Engineer: The target is a 4Fe-4S ferredoxin iron-sulfur binding domain protein from Bacillota.

Target sequence: MQKQLGFLVDLGKCVGCRGCEVACSNKHQLDHLQYRRIMNINKENQVLGFLSLACNHCINPECIRVCKEKCFYKRRDGVVLYNSQRCNGCQRCIGACPFQAPKVNPRTKKISKCDFCFEQLDQGLEPTCVASCIVGALQVIDIMQPIPVYAQEALPNFSITQFTKPSIRVILPRAPQCFWRKG

Starting minibinder: DREREILERALDKLEKALEKNKDFAKAYLYSARELIKRYPDEVVYIHKERIRKLIEKGKKALQ

Predicted starting complex, target first:
């Protein structure tokens, strides 16, 4: 059976601390761009929770489909990788990805994106974003294996993304957990 | 109550995480400052000294 690695994000556990953003940026030495971002998820003018989102390493990745230079490829474990040497900077992948996961480096005009920390992964280590998460809200999963009962495919604030079959599952809070108002 | 409980648990885990893995010190410093921003002032105030010590410890870990 084909393996398809992805992320499980528990919005009820996430406290919005952005440690995963910084750990990712630090590990990848990112300047003026980010791969992983915390999004506020709102319901009825209250913050319902926080969603940590990066490239979702989709089963049907639009970045692979639209790239004429064939810069993106999918590993046997489902991780979608990117070869910068082939990139001509056309940015079609950014517009095609419903998550806008590929990012342009403003200095080199080349594309980059989350790579699942594949070198660490291949050494039996967790991706840096997962390892840094203080509350366990972010985990690696194989979506071809059983997932937690309360986990769902539908992403809050993303209504048209299912055609890529993103490799992410989320657990929503049972009740609003908004403890502050937007400012 | 809910906010107090969540922030307290987050701070407990952040302190332990910084002790265990100083390689993430930069991320955890950012996390401490972000928690101050995201939670109500009256809840943050309860933990003011604790947060100050956590930031100081994280800065030392970066040296």
């Amino acid at each position: 059976m084909q393996k398809q690695l992805g992320f499980l994000v528990d919005l009820g556990k996430c406290v919005g601390c952005r440690g995963c953003e910084v750990a990712c940026s630090n590990k990848h030495q990112l300047d003026h761009l980010q791969y992983r971002r915390i999004m506020n998820i709102n319901k009825e003018n209250q913050v319902l929770g926080f969603l940590s989102l990066a490239c979702n390493h989709c089963i049907n990745p639009e970045c692979i489909r639209v790239c004429k230079e064939k810069c993106f490829y999918k590993r046997r474990d489902g991780v979608v990788l990117y070869n910068s040497q082939r990139c001509n900077g056309c940015q079609r992948c950014i517009g095609a990805c419903p998550f806008q996961a590929p990012k342009v480096n403003p200095r080199t005009k080349k594309i980059s994106k989350c790579d699942f920390c594949f070198e660490q992964l291949d050494q039996g280590l967790e991706p840096t974003c997962v390892a840094s998460c203080i509350v366990g809200a972010l985990q690696v999963i194989d979506i071809m294996q059983p997932i937690p009962v309360y986990a769902q495919e539908a992403l809050p604030n993303f209504s048209i993304t299912q055609f890529t079959k993103p490799s992410i599952r989320v657990i929503l809070p049972r009740a609003p957990q908004c403890f502050w108002r937007k400012g | 109550d809910r906010e107090r409980e969540i922030l307290e648990r987050a701070l407990d885990k952040l302190e332990k995480a910084l002790e265990k893995n100083k390689d993430f010190a930069k991320a955890y410093l950012y996390s401490a400052r972000e928690l101050i921003k995201r939670y109500p002032d009256e809840v943050v105030y309860i933990h003011k000294e604790r947060i100050r010590k956590l930031i100081e410890k994280g800065k030392k870990a970066l040296q």

Analyst: All structures and binding effects here are computed rather than measured.

Engineer: Binder F24 sits in a loop against target A23, T128, A131 and S132. What does F24S do?

Analyst: The mutant scores below the parent sequence and is set aside. The model cannot place it reliably, but serine is probably too small and polar to cover the patch under the ring.

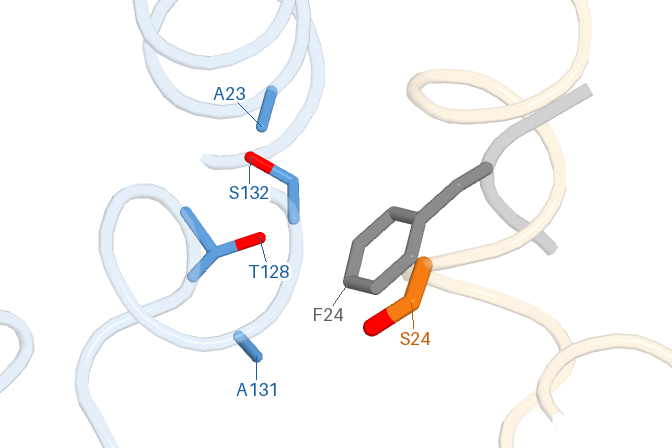
F24S is shown with the old side chain in gray, the new one in orange, and target A23, T128, A131 and S132 in blue. These views use one predicted model apiece and draw its polar contacts as dashes; the description keeps to bonds found in a majority of the models.

Engineer: What about E3W+S31W? Binder E3, in helix 1, touches target F179. S31, in helix 2, touches target C17 and hydrogen-bonds to the G19 backbone.

Analyst: The pair is predicted to be strongly deleterious, with no dependable bound structure. Tryptophan may not fit where serine lies so close to the target backbone, though either mutation could be responsible.

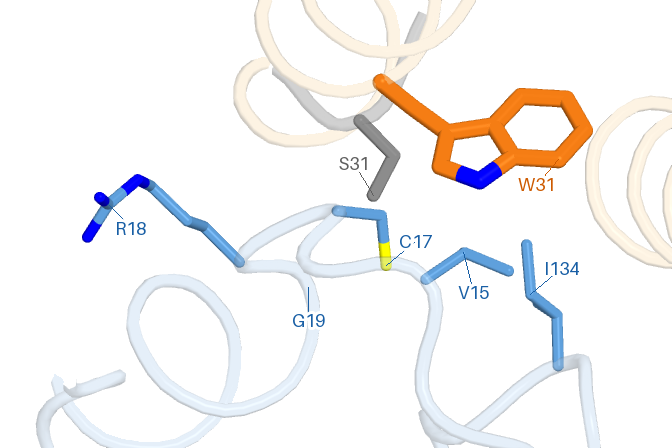
S31W is shown with target V15, C17, R18, G19 and I134.

Engineer: Binder Y28, in helix 2, lies against target S132 and I134 and hydrogen-bonds to the S132 backbone. How does Y28D fare?

Analyst: It is much less likely to bind, by the model, and its position is uncertain. Aspartate presumably falls short of that backbone and puts a charge beside the nonpolar I134.

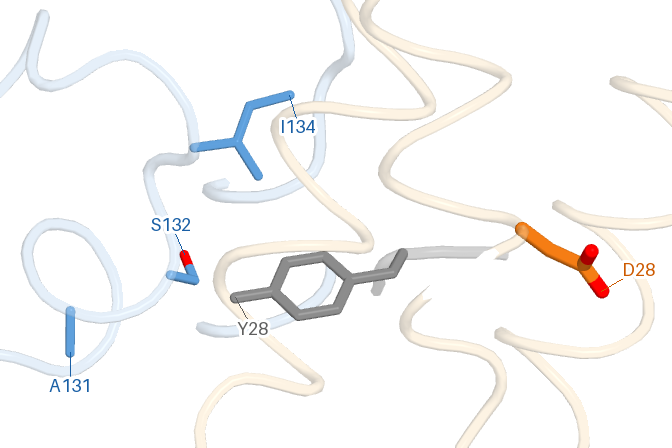
Y28D is overlaid on the parent's pose beside target A131, S132 and I134.

Engineer: And S31Q alone, replacing the serine next to target C17 and G19?

Analyst: That scores far below the parent sequence, without a settled pose. Glutamine can still form hydrogen bonds, so size is the likelier problem, which would also fit the tryptophan mutant.

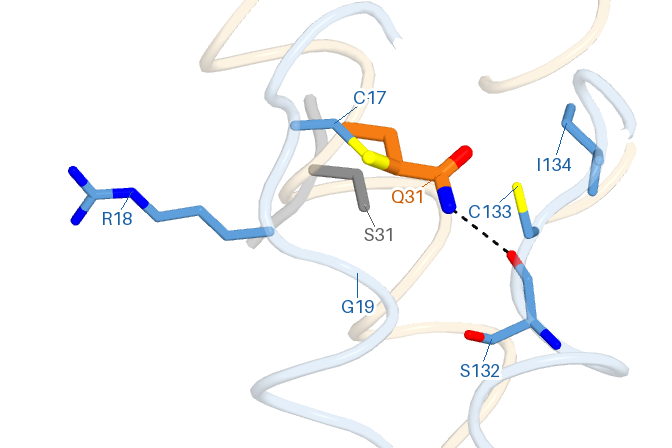
S31Q is shown with target C17, G19, S132 and I134.

Engineer: Binder L35, also in helix 2, rests on target V15 and C17. What happens with L35P?

Analyst: The predicted effect is severely deleterious, and no convincing complex emerges. Proline lacks both leucine's reach and the backbone NH that a helix uses, so it may disrupt packing and fold together.

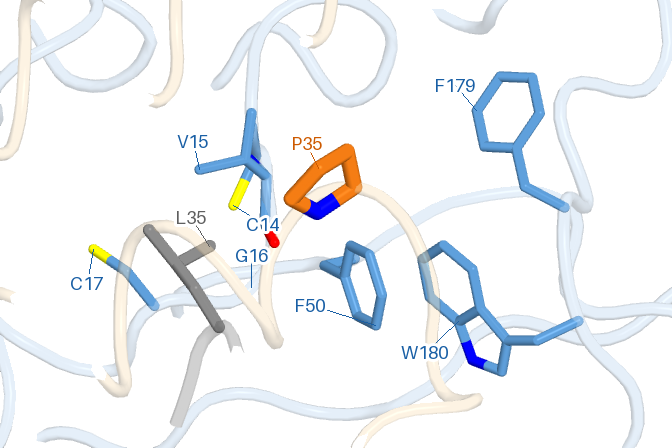
L35P is overlaid on the parent's pose near target V15, C17, F50 and W180.

Engineer: Binder Y30, midway along helix 2, contacts target R18 and V22. What about Y30M?

Analyst: It scores far below the parent sequence, and its contacts are unresolved. Methionine could in principle pack against valine, so the cause is unclear.

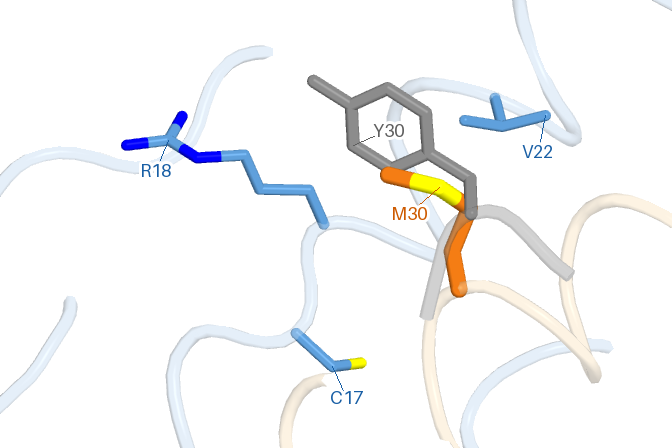
Y30M is shown with target C17, R18 and V22.

Engineer: And Y30D, which swaps that same tyrosine for an acid near target R18?

Analyst: By the model, binding becomes much less likely. There is no trustworthy pose to suggest a salt bridge, and a carboxylate may be poorly suited to the nonpolar surface of target V22.

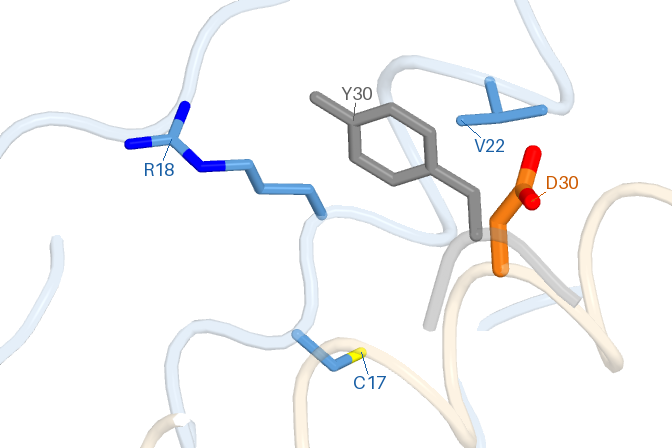
Y30D is shown with target C17, R18 and V22.

Engineer: Y30E+R38K changes that tyrosine along with binder R38, at the end of helix 2. The arginine touches target G16 and F50, hydrogen-bonds to the G16 backbone, and sits near the positive R18. What is the result?

Analyst: It is predicted to be highly deleterious, so the starting design remains the parent sequence. The binding mode is uncertain. Glutamate may share aspartate's problem, and lysine may miss arginine's hydrogen bond, but the effects cannot be separated.

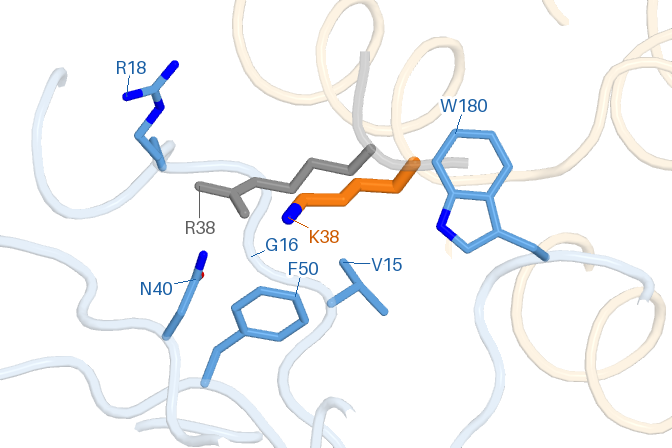
R38K is shown with target G16, R18, N40 and F50.

Engineer: How about E34N+K37Q, both in helix 2? Binder E34 touches target C17 and forms a salt bridge with R18, while K37 has no lasting target contact.

Analyst: This mutant scores above the parent sequence and replaces it. N34 stays against target C17 and R18, trading the salt bridge for hydrogen bonds to the G16 and C17 backbone. An amide can donate to backbone carbonyls where a carboxylate cannot, which may explain the gain, although K37Q could contribute.

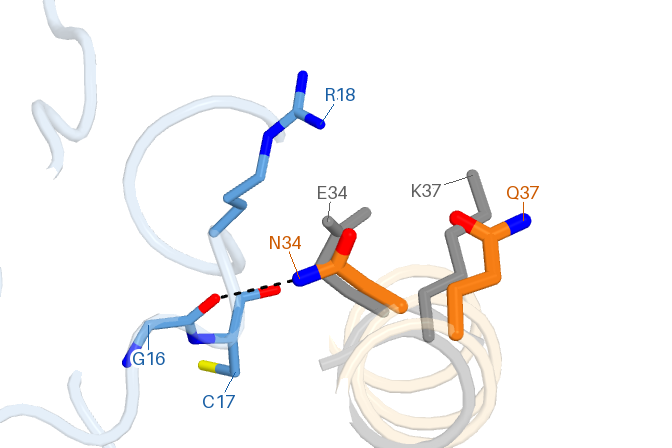
E34N+K37Q is shown with target G16, C17 and R18.

Engineer: On that parent, what does E3M+R38V do? Binder E3 touches target F179. R38 meets target F50 and the G16 backbone, and its main chain hydrogen-bonds to that of R181.

Analyst: The model rates it less likely to bind and gives no reliable placement, so it is dropped. Valine has no side-chain hydrogen-bond donor, a plausible cost, but E3M may matter too.

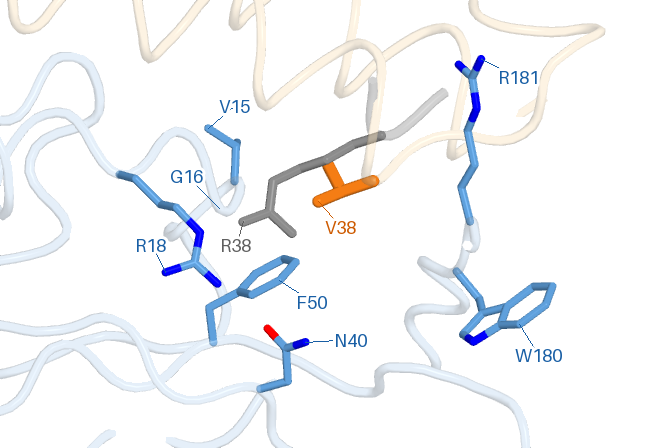
R38V is shown with target G16, F50, W180 and R181.

Engineer: Binder D41, in helix 3, forms a salt bridge with target R181. What about D41P?

Analyst: It is predicted to be neutral, and D41 stays. Proline makes no steady target contact, and binder E3 loses target F179. The salt bridge appears dispensable, and proline is often tolerated at the start of a helix.

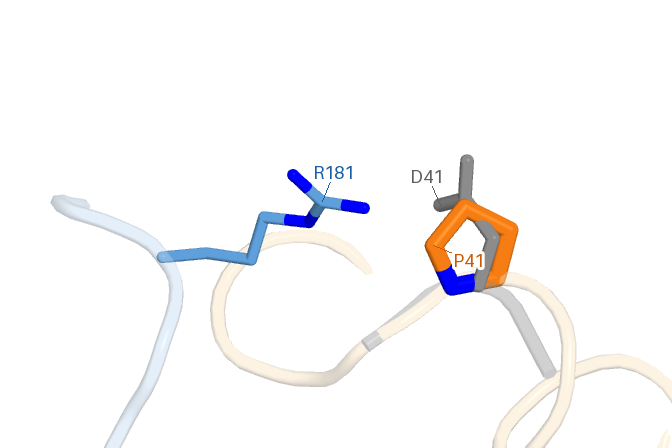
D41P is shown with target R181.

Engineer: Binder Y39, in the loop after helix 2, leans on target F179 in this parent. How does Y39F do?

Analyst: It is predicted to be strongly beneficial and joins the parent sequence. F39 packs against target W180, and its backbone hydrogen-bonds to R181. Binder I6 gains target Q177 and C178, while N34 loses its bond to target G16. Removing the hydroxyl probably lets the ring settle more comfortably against the target's aromatic tail.

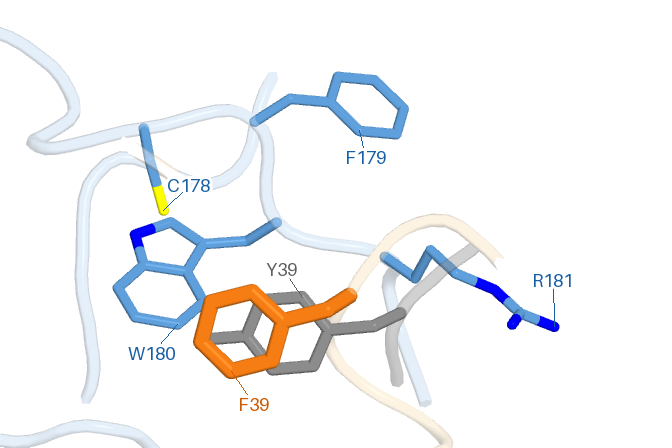
Y39F is shown with target C178, F179, W180 and R181.

Engineer: What about N34L+R38K? Binder N34 touches target R18 and bonds to the C17 backbone. R38 now hydrogen-bonds to target N40 and the backbone at G16, R181 and K182, and contacts F50 and W180.

Analyst: The mutant scores far below the parent sequence, with no clear docking. Leucine gives up the amide, and lysine has fewer donors than arginine. Lost hydrogen bonding is a likely cause, though neither mutation is isolated.

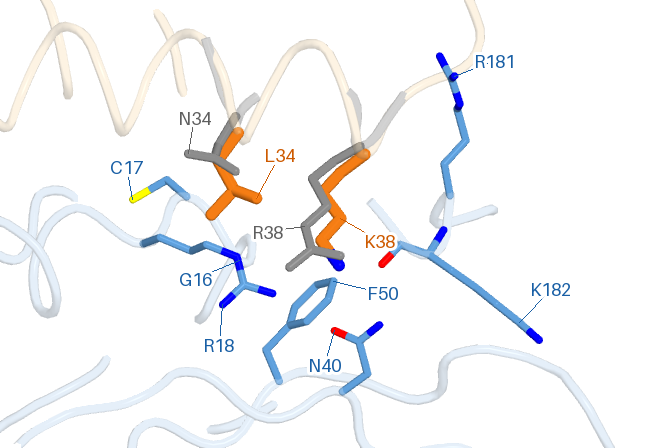
N34L+R38K is overlaid on the parent's pose with target G16, C17, N40, R181 and K182.

Engineer: And K13Y+R38Y? That changes the same arginine, plus binder K13 in helix 1, which touches target I134.

Analyst: It is far less likely to bind, by the model, and its pose is undetermined. A rigid tyrosine probably cannot reproduce arginine's spread of hydrogen bonds, but K13Y may share the blame.

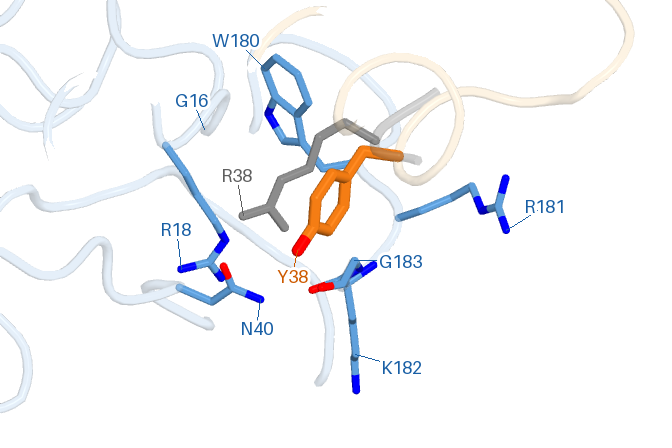
R38Y is overlaid on the parent's pose with target G16, N40, W180, R181 and K182.

Engineer: Binder Y30 now touches only target V22. What does Y30A do?

Analyst: It scores above the parent sequence and is carried forward. Alanine keeps the V22 contact. Binder I6 and F39 gain target F179, and R38 gains target G183. Meanwhile, E3 loses target C178 and its bond to the F179 backbone, and I6 leaves target Q177.

A small, helix-favoring residue may be all that V22 needs. However, methionine, aspartate and glutamate appear on an earlier parent, where the tyrosine also touches target R18, so the background could account for part of the difference.

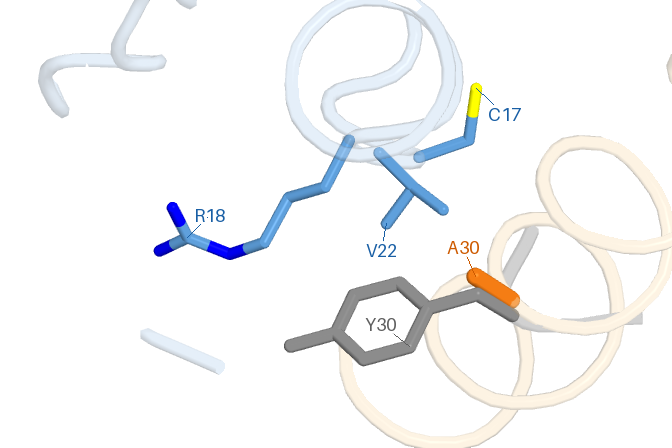
Y30A is shown with target C17, R18 and V22.

Engineer: What about R38Q alone? The arginine bonds to target G16, N40, R181 and K182 and touches F50, W180 and G183, with the positive R18 still nearby.

Analyst: The mutation is predicted to be deleterious, so R38 stays. Glutamine keeps the G16 bond, the main-chain bond to R181, and the contacts with F50 and W180. It loses N40, K182, G183 and the other bond to R181. Binder E3, I6 and F39 also stop packing against target F179, although E3 and I6 regain their earlier contacts. Arginine's reach and donors seem to outweigh any repulsion from R18.

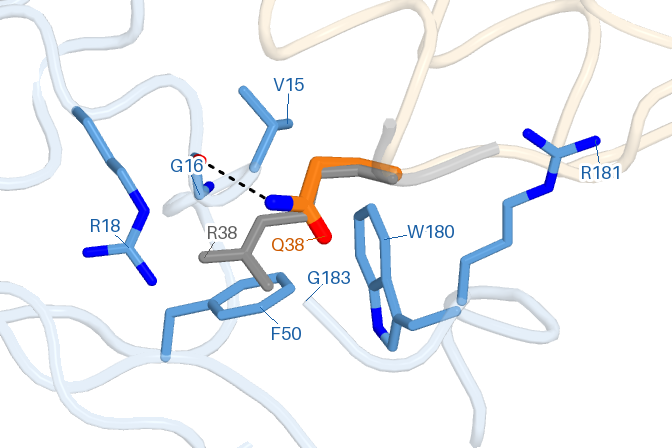
R38Q is shown with target G16, R18, F50, W180 and R181.

Engineer: Which design ranks highest overall?

Analyst: The one carrying Y30A+E34N+K37Q+Y39F, which scores far above the start and has a confidently predicted interface.

Final sequence: DREREILERALDKLEKALEKNKDFAKAYLASARNLIQRFPDEVVYIHKERIRKLIEKGKKALQ

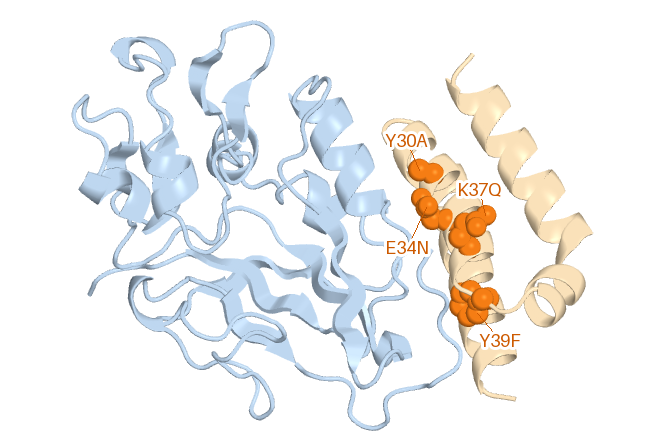
The whole complex is shown with the target in pale blue, the binder in pale orange, and the Y30A+E34N+K37Q+Y39F side chains as orange spheres.

Engineer: What does this target want from a binder?

Analyst: The predictions favor a helix that hydrogen-bonds to the backbone of the target's G16 to G19 stretch. On the binder, that means a small serine at 31, probably asparagine at 34, and arginine at 38, which also reaches the target's tail. Around these, they favor nonpolar packing from rings at 24 and 28, leucine at 35, and phenylalanine at 39 against target F179 and W180. In that setting, alanine is preferred over tyrosine at 30.

They disfavor small polar replacements at 24 or 28, bulk at 31, proline at 35, and, at least in the starting background, methionine or an acid at 30. Every mutant lacking R38 scores lower, whereas the salt bridges from 34 and 41 appear expendable.